# Side-chain swaps in a minibinder against a class I SAM-dependent methyltransferase

The target is a class I SAM-dependent methyltransferase.

Target sequence: MNQWDERYSKEDYHYGTEPNDFLRDHAASLLKHGKQPANILCLADGEGRNSVYLAKLGAHVTALDISQVGLQKAQRLAQAEQVVITTEWADLSQTELPEQAYDGVVMIFCHLPSAHRPFLYEQIVKTLKPGGWFLAECYTPAQLGRGTGGPPSADLMLTAAEFNEAFQSFEVTHSQELVRSLHEGTGHTGAGAVCQFIAFKPA

Starting minibinder: MLAKLDLSGLSPEQQAQYREIEAAYDRIEAGDPSVTAEDVEDLFRRAYDLFKARDNPAYKEWYFWLGVYFLAEVRRRR

Backbone model:
């Protein structure tokens, strides 16, 4: 039982059942970029709001999370929305991903200590097919002290510069830091300082 | 480095406990090789005990994320 299992133990969806707004704004275009149906990996999916949304758009989605409680809720959401997703338990700090398996990888508010992120980035690069895409939104260190949520340490937060460096061999089409309103259940509400990133693996 | 919390509701002894937690966290973040997995678990237990009885959303969010961080750090040290 981990902290995420406890957070997800309530029947209510802690982060709601609607997709992240950044993902929603770009999903239709990204899913049409390659062959369809797109094979998508959602990292740290939690309760399924993003994976189920992508499945509703016709993608074949695999959702990874460290919380079995969260993944069970994601499957119930998929069933309620009459879509299919694959869920797998994973500790992203240690999990190897299959080579060239996915058309896209989604990482929304996935906050690992900095020591573990290089491994995760290597796995994301490895698991994307040539021409595949990576989309992320996460809190930045500018979130510290706002009192509206997120990690209490800059070490757990990400920056556009970090993504640019990790994916320097990719074609970066979106990379910015901004403050925006967040509307994701009770877990992400109010003004949040975030980093948004989209990049394409070379063909 | 941890975000600064509003400690005005804590006694001087509790504030001192928080500063010890903060200093230990800085050692973990800096990669101090003398810090063991048991030290990290003890640090989280002390942080939890300090804040669990307080019905304050900021404190609850704060120690939740510390739990996430410390779980990963314990695994890295084993």
């Amino acid at each position: 039982m981990n902290q995420w299992d406890e957070r997800y133990s309530k029947e209510d969806y802690h982060y709601g059942t609607e997709p992240n707004d950044f993902l929603r704004d770009h999903a239709a275009s990204l899913l049409k970029h390659g062959k369809q149906p797109a094979n998508i990996l959602c990292l740290a999916d939690g309760e399924g709001r993003n994976s189920v949304y992508l499945a509703k758009l016709g993608a074949h989605v695999t959702a990874l999370d460290i919380s079995q409680v969260g993944l069970q809720k994601a499957q119930r959401l998929a069933q309620a929305e009459q879509v299919v997703i694959t869920t797998e338990w994973a500790d992203l700090s240690q999990t190897e991903l299959p080579e060239q398996a996915y058309d896209g990888v989604v990482m929304i508010f996935c906050h690992l200590p900095s020591a573990h992120r290089p491994f995760l980035y290597e796995q994301i690069v490895k698991t994307l097919k040539p021409g595949g895409w990576f989309l992320a939104e996460c809190y930045t260190p500018a979130q510290l002290g706002r009192g509206t949520g997120g990690p209490p340490s800059a070490d757990l937060m990400l920056t556009a510069a970090e993504f640019n460096e990790a994916f320097q061999s990719f074609e970066v089409t979106h990379s910015q830091e901004l403050v925006r309103s967040l509307h994701e259940g009770t877990g992400h509400t109010g003004a949040g300082a975030v980093c948004q990133f989209i990049a394409f693996k070379p063909a | 480095m941890l975000a600064k919390l509003d400690l005005s509701g804590l006694s001087p002894e509790q504030q001192a406990q928080y500063r010890e937690i903060e200093a230990a966290y800085d050692r973990i973040e800096a990669g101090d090789p003398s810090v063991t997995a048991e030290d990290v678990e003890d640090l989280f237990r002390r942080a939890y005990d300090l804040f669990k009885a307080r019905d304050n959303p900021a404190y609850k969010e704060w120690y939740f994320w510390l739990g996430v961080y410390f779980l990963a750090e314990v695994r890295r040290r084993r």

Every structure and outcome described here comes from computational prediction, and none has been measured in an experiment.

## Binder helices 1 and 3

The first mutant combines Y25N in binder helix 1 with R76S in helix 3, and its predicted effect is negative. Neither the starting design nor this mutant can be placed reliably on the target, so there are no contacts to explain the difference. The starting design remains the current lead.

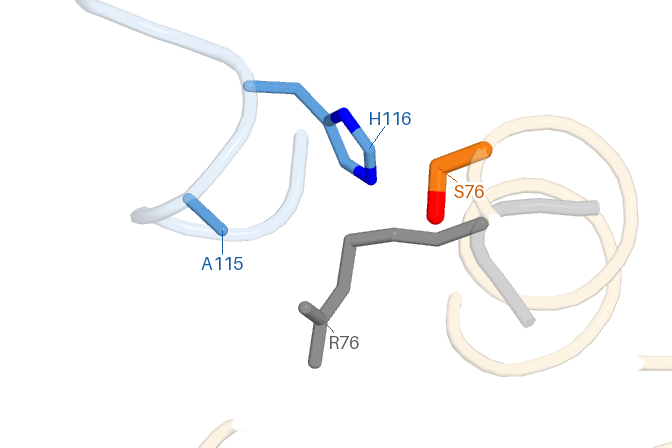
R76S near target Ala115 and His116, with the old side chain in gray, the new one in orange and target residues in blue. The close-ups each come from a single predicted structure, whose polar contacts are dashed; the text follows the consensus of the predictions, so the two can differ.

The swap L71E, in helix 3, gives a large predicted gain. With Leu71 the binder has no dependable docking position, whereas Glu71 rests against target Asn2 and Gln3 and hydrogen bonds to the Gln3 backbone. Backbone NH groups at the start of a helix often lack partners, so a carboxylate plausibly caps this target helix in a way leucine cannot. This mutant becomes the current lead.

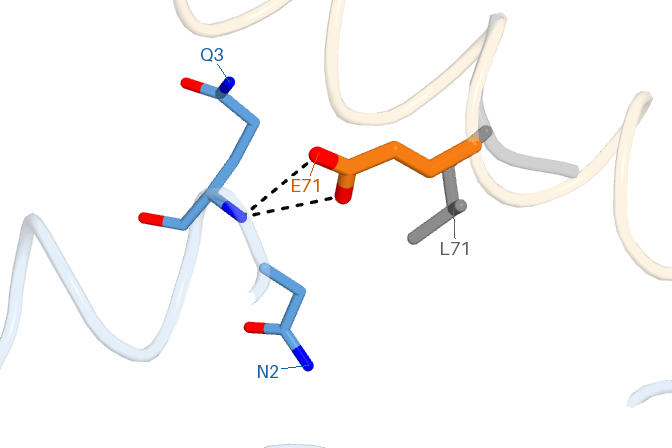
L71E beside target Asn2 and Gln3.

With Y25L in helix 1, the design comes out far behind in the prediction. Binder Tyr25 hydrogen bonds to target Ser153, while leucine has no hydroxyl and finds no lasting partner. Elsewhere, binder Met1 gains a backbone hydrogen bond with target Ala154, and binder Arg75 leaves target Ile66. The tyrosine's reach and polar tip probably help hold this side of the interface, and it stays.

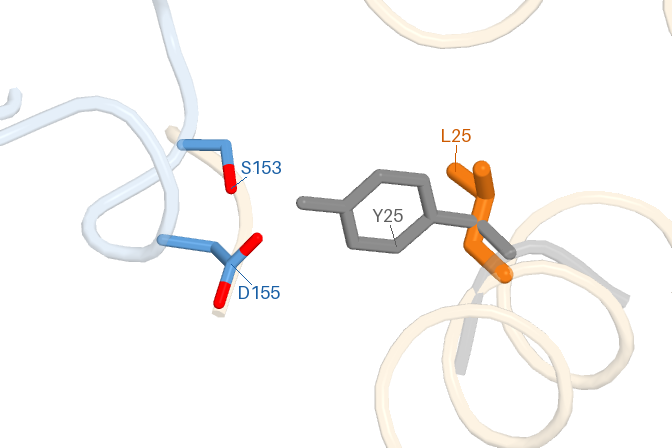
Y25L with target Ser153 and Asp155.

Together, E73V and R76P in helix 3 are predicted to weaken binding greatly. In the current lead, binder Glu73 hydrogen bonds to target His116 and binder Arg76 lies against the same residue, but the mutant no longer docks convincingly. Valine cannot make that hydrogen bond and proline tends to disrupt helices, so either swap could be responsible. Neither is kept.

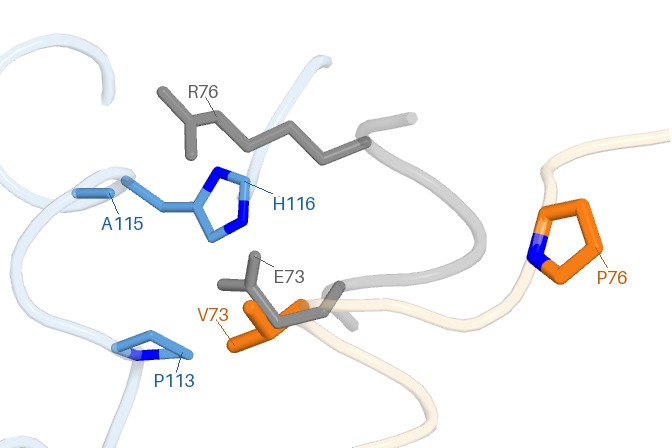
E73V and R76P near target Pro113, Ala115 and His116.

## Binder helix 2 and the end of helix 3

Pairing F44M in helix 2 with R75E in helix 3 brings a large predicted loss. Binder Phe44 only grazes target Gln3, while binder Arg75 leans on target Ile66 and forms a salt bridge with target Asp91. Neither replacement holds a contact. Among other rearrangements, binder Val68 trades target Gln3 and Trp4 for Pro113. Reversing the charge that faces Asp91 is the likelier cause, although this mutant cannot separate the swaps. Both are dropped.

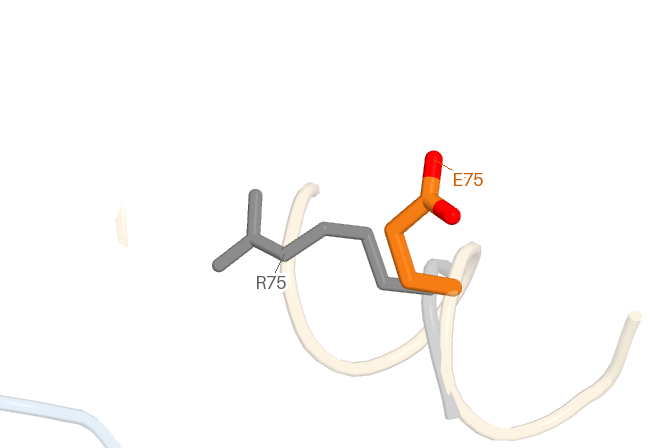
R75E, with the old binder laid onto the new pose and no target residue close enough to draw.

For R75M alone, the predicted effect is strongly negative. Methionine is long and flexible enough that it might still cover target Ile66, but it has no charge to offer target Asp91, and the binder's placement becomes uncertain. This suggests that the position needs arginine's charged, hydrogen-bonding tip. The current lead keeps Arg75.

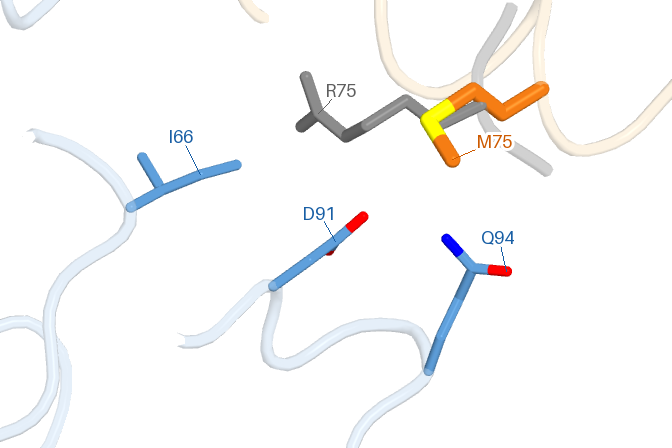
R75M with target Ile66, Asp91 and Gln94.

The mutant carrying Y48K in helix 2 and R76F in helix 3 comes out ahead in the prediction. Binder position 48 has no persistent target contact before or after, and Phe76 lies against target His116 as Arg76 does. An aromatic ring may suit the histidine better, or Lys48 may help within the binder; the contacts do not settle which. Both swaps enter the current lead.

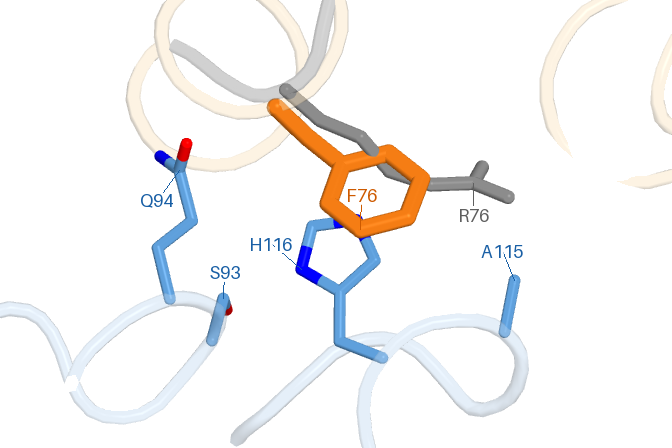
R76F among target Ser93, Gln94, Ala115 and His116.

F51K, in helix 2, is predicted to weaken binding sharply. Binder Phe51 has no regular partner on the target, while Lys51 forms a salt bridge with target Glu6, so the contacts alone do not explain the loss. The phenylalanine may support the binder's own fold, and an exposed salt bridge often contributes little. The swap is discarded.

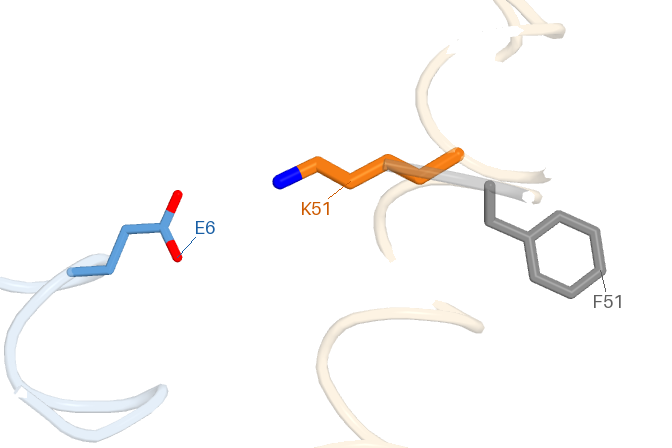
F51K beside target Glu6.

## Helix 3 along target Trp4, Pro113 and Pro152

A large predicted loss follows from A72I in helix 3. Both alanine and isoleucine touch target Pro113, but binder Arg75 now loses its hold on target Ile66, its salt bridge with Asp91 and its backbone hydrogen bond to Gln94. New contacts from binder Met1 to target Ser153 and from binder Phe76 to target Ile66 do not compensate. The branched side chain probably wedges the end of the helix out of position, and Ala72 stays.

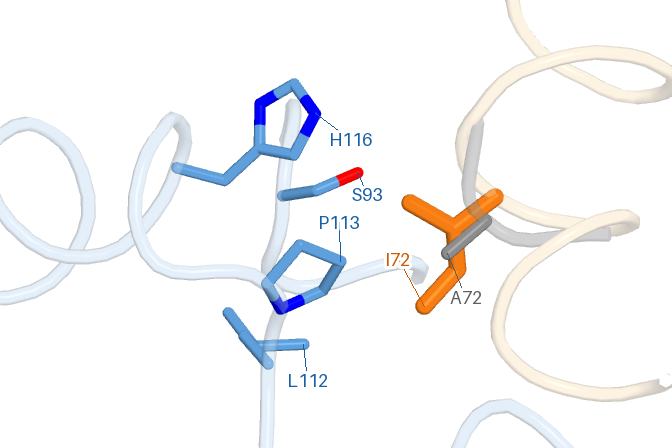
A72I with target Ser93, Leu112, Pro113 and His116.

One helical turn earlier, V68Y comes out behind in the prediction. Binder Val68 sits against target Gln3 and Trp4. Tyrosine keeps these, reaches target His111 and Leu156, and hydrogen bonds to the His111 backbone. The binder's N-terminal residues also gain contacts, yet its Arg75 slips off target Ile66. The ring may disturb how the helix is seated, so touching more of the target need not mean a better fit. Val68 is retained.

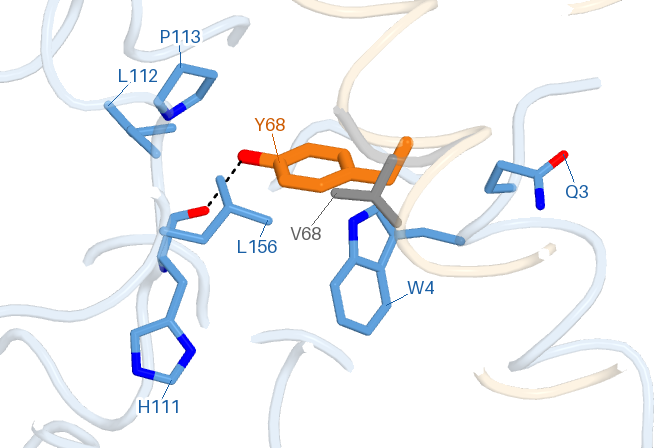
V68Y among target Gln3, Trp4, His111, Leu112, Pro113 and Leu156.

The predicted effect of W62H, early in helix 3, is positive. Histidine meets target Pro152 just as tryptophan does, and binder Tyr25 now settles against target Ser153, its hydrogen-bond partner. The smaller ring may preserve the proline contact while letting the binder sit closer to this target loop. His62 joins the current lead.

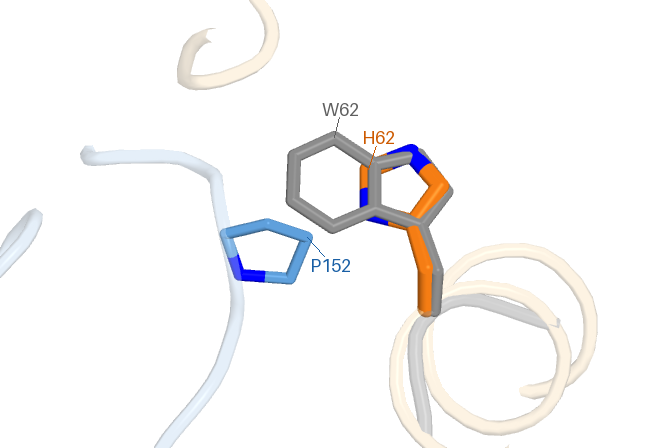
W62H beside target Pro152.

Combining V68F and A72S in helix 3 produces a predicted loss. Binder Phe68 keeps target Trp4 but exchanges Gln3 for His111, while binder Ser72 still touches target Pro113. Binder Phe44 loses target Gln3, and binder Trp65 loses target His111. As with tyrosine, a ring at position 68 seems to crowd the interface, though the serine may share the blame. Neither swap goes forward.

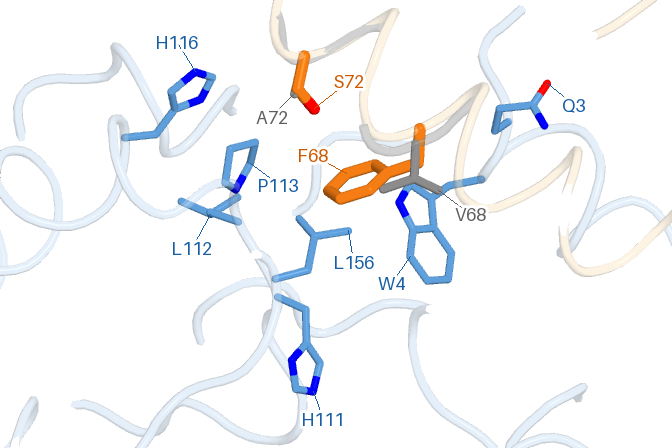
V68F and A72S with target Gln3, Trp4, His111, Leu112, Pro113, His116 and Leu156.

W65Q with E73S, both in helix 3, falls far behind in the prediction. Binder Trp65 spans target Trp4, His111, Gly150, Pro151 and Pro152 and hydrogen bonds to the Gly150 backbone; glutamine retains only the prolines. Binder Ser73 lacks the hydrogen bond that Glu73 makes to target His116. Binder Ala3 and His62 also come off target Pro152, and binder Ala72 off target Pro113. Losing the broad indole probably matters most, but the swaps are not tested apart. The current lead is unchanged.

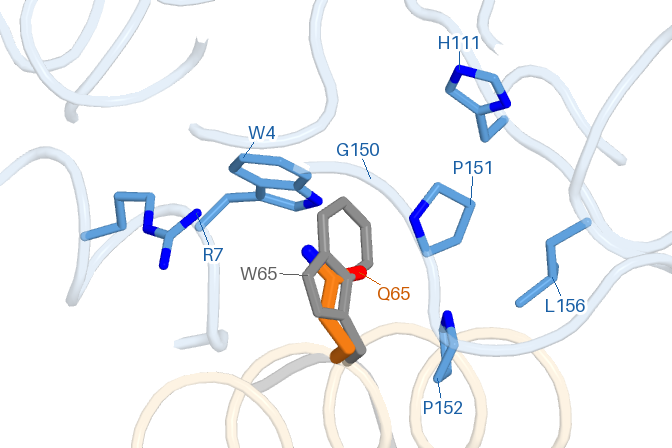
W65Q among target Trp4, Arg7, His111, Gly150, Pro151, Pro152 and Leu156.

## The target's N-terminal helix and its surroundings

F51K, now made in the design carrying His62, has a negative predicted effect. This time neither phenylalanine nor lysine at this helix 2 position engages the target consistently. Since the swap loses both with and without a salt bridge to target Glu6, a role for Phe51 within the binder is a reasonable inference, though the interface contacts cannot confirm it. Phe51 stays.

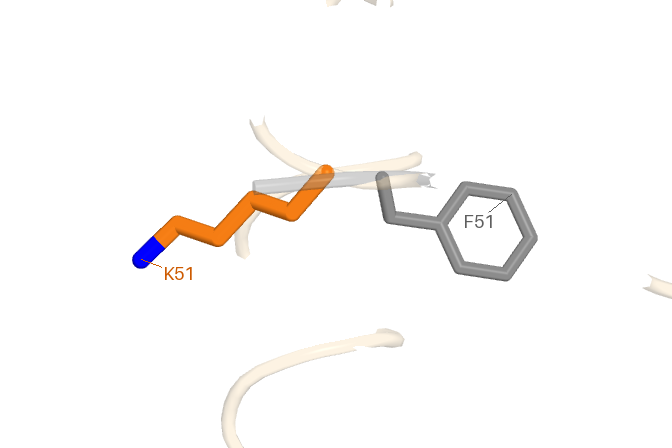
F51K, with no target residue near enough to be drawn.

K48Y in helix 2 and E71L in helix 3 restore two starting residues, and the predicted loss is large. Binder Lys48 has no stable target contact to give up, whereas Glu71 contacts target Asn2 and Gln3 and bonds to the Gln3 backbone. The mutant has no reliable binding mode. Because L71E alone is enough to establish one in the starting design, removing the glutamate is the likely cause. Lys48 and Glu71 are kept.

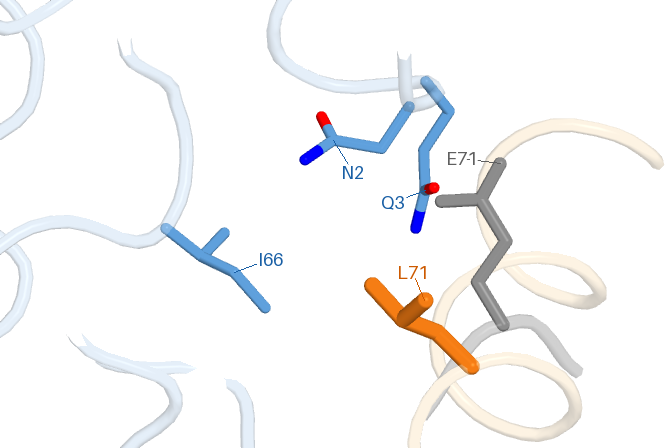
E71L near target Asn2, Gln3 and Ile66.

Applied to the current lead, A72I in helix 3 is predicted to weaken binding substantially. The contact with target Pro113 survives, but the binder moves on the target. Its Tyr69 leaves target Leu156, and its Arg75 loses both target Ile66 and the backbone hydrogen bond to Gln94. Isoleucine disturbs Arg75 in both backgrounds, which suggests there is little spare room over Pro113. The alanine remains.

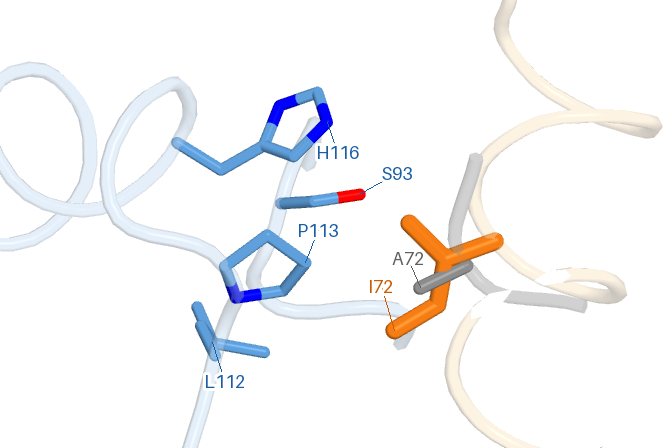
A72I shown against target Ser93, Leu112, Pro113 and His116.

The pair L2M, in the binder's N-terminal loop, and F64L, in helix 3, has a strongly negative predicted effect. Binder Leu2 only brushes target Pro152 and Ser153, while binder Phe64 lies across target Gln3, Trp4 and Arg7. After the swaps, no trustworthy docking remains. A flat ring suits tryptophan and arginine neighbors, making F64L the stronger suspect, though L2M cannot be excluded. Both are set aside.

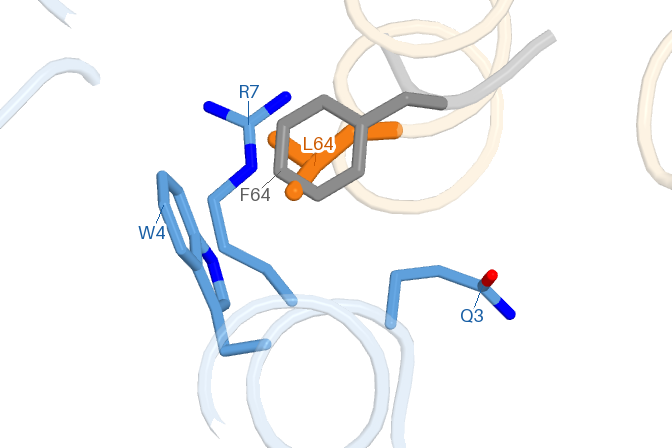
F64L with target Gln3, Trp4 and Arg7.

Y63L, in helix 3, leaves the prediction essentially unchanged. Either side chain makes only glancing contact with target Gln3, and an added hydrogen bond from binder Glu71 to Gln3 brings no clear benefit. Position 63 appears peripheral, and the current lead keeps its tyrosine.

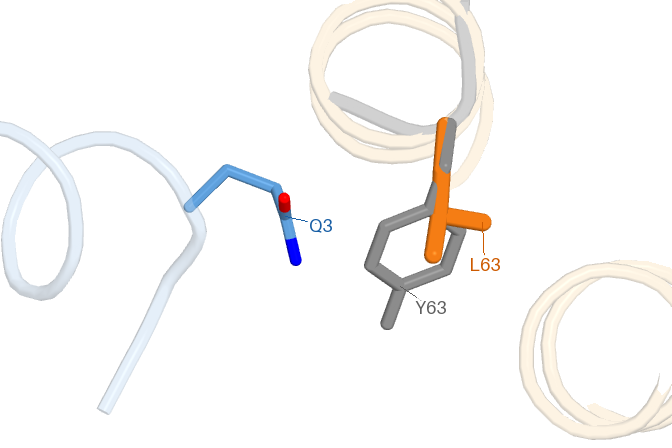
Y63L beside target Gln3.

## The whole interface

The best design overall carries Y48K, W62H, L71E and R76F. It comes out far ahead of the start in the prediction, with a confidently modelled interface.

Final minibinder: MLAKLDLSGLSPEQQAQYREIEAAYDRIEAGDPSVTAEDVEDLFRRAKDLFKARDNPAYKEHYFWLGVYFEAEVRFRR

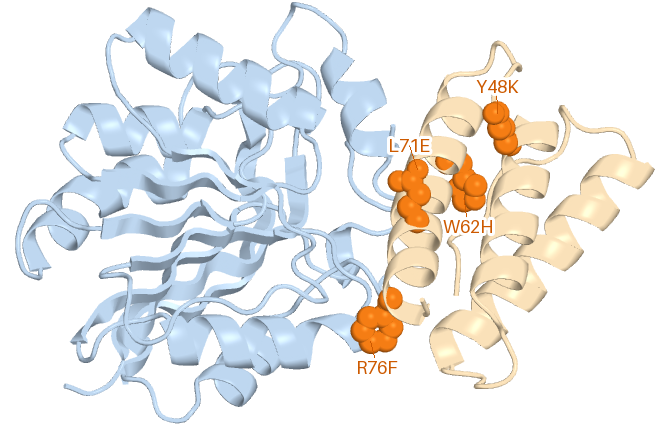
The final complex, with the target in pale blue, the binder in pale orange and the side chains that differ from the start as orange spheres.

The predictions favor a binder whose helix 3 presents a nonpolar center flanked by charged anchors. The best-supported anchors are Glu71, at the backbone of target Gln3, and Arg75, at target Ile66 and Asp91. Binder Glu61 also pairs with target Arg7, but is untested. Outside this helix, binder Tyr25 is favored for its hydrogen bond to target Ser153.

In the center, the predictions favor aromatic binder residues: Phe64 across the target's N-terminal helix, Trp65 between target Trp4 and the Gly150 loop, and histidine over tryptophan at position 62, against target Pro152. Target His116 is met by binder Glu73 and Phe76. The evidence for positions 64, 65, 73 and 76 comes only from paired swaps, so their individual worth is less certain.

Compact side chains are favored at binder Val68 and Ala72, and phenylalanine over lysine at 51, even though Phe51 has no steady partner on the target. The predictions argue against aromatic rings at 68, isoleucine at 72, and trading the polar groups at 25, 71 or 75 for nonpolar side chains.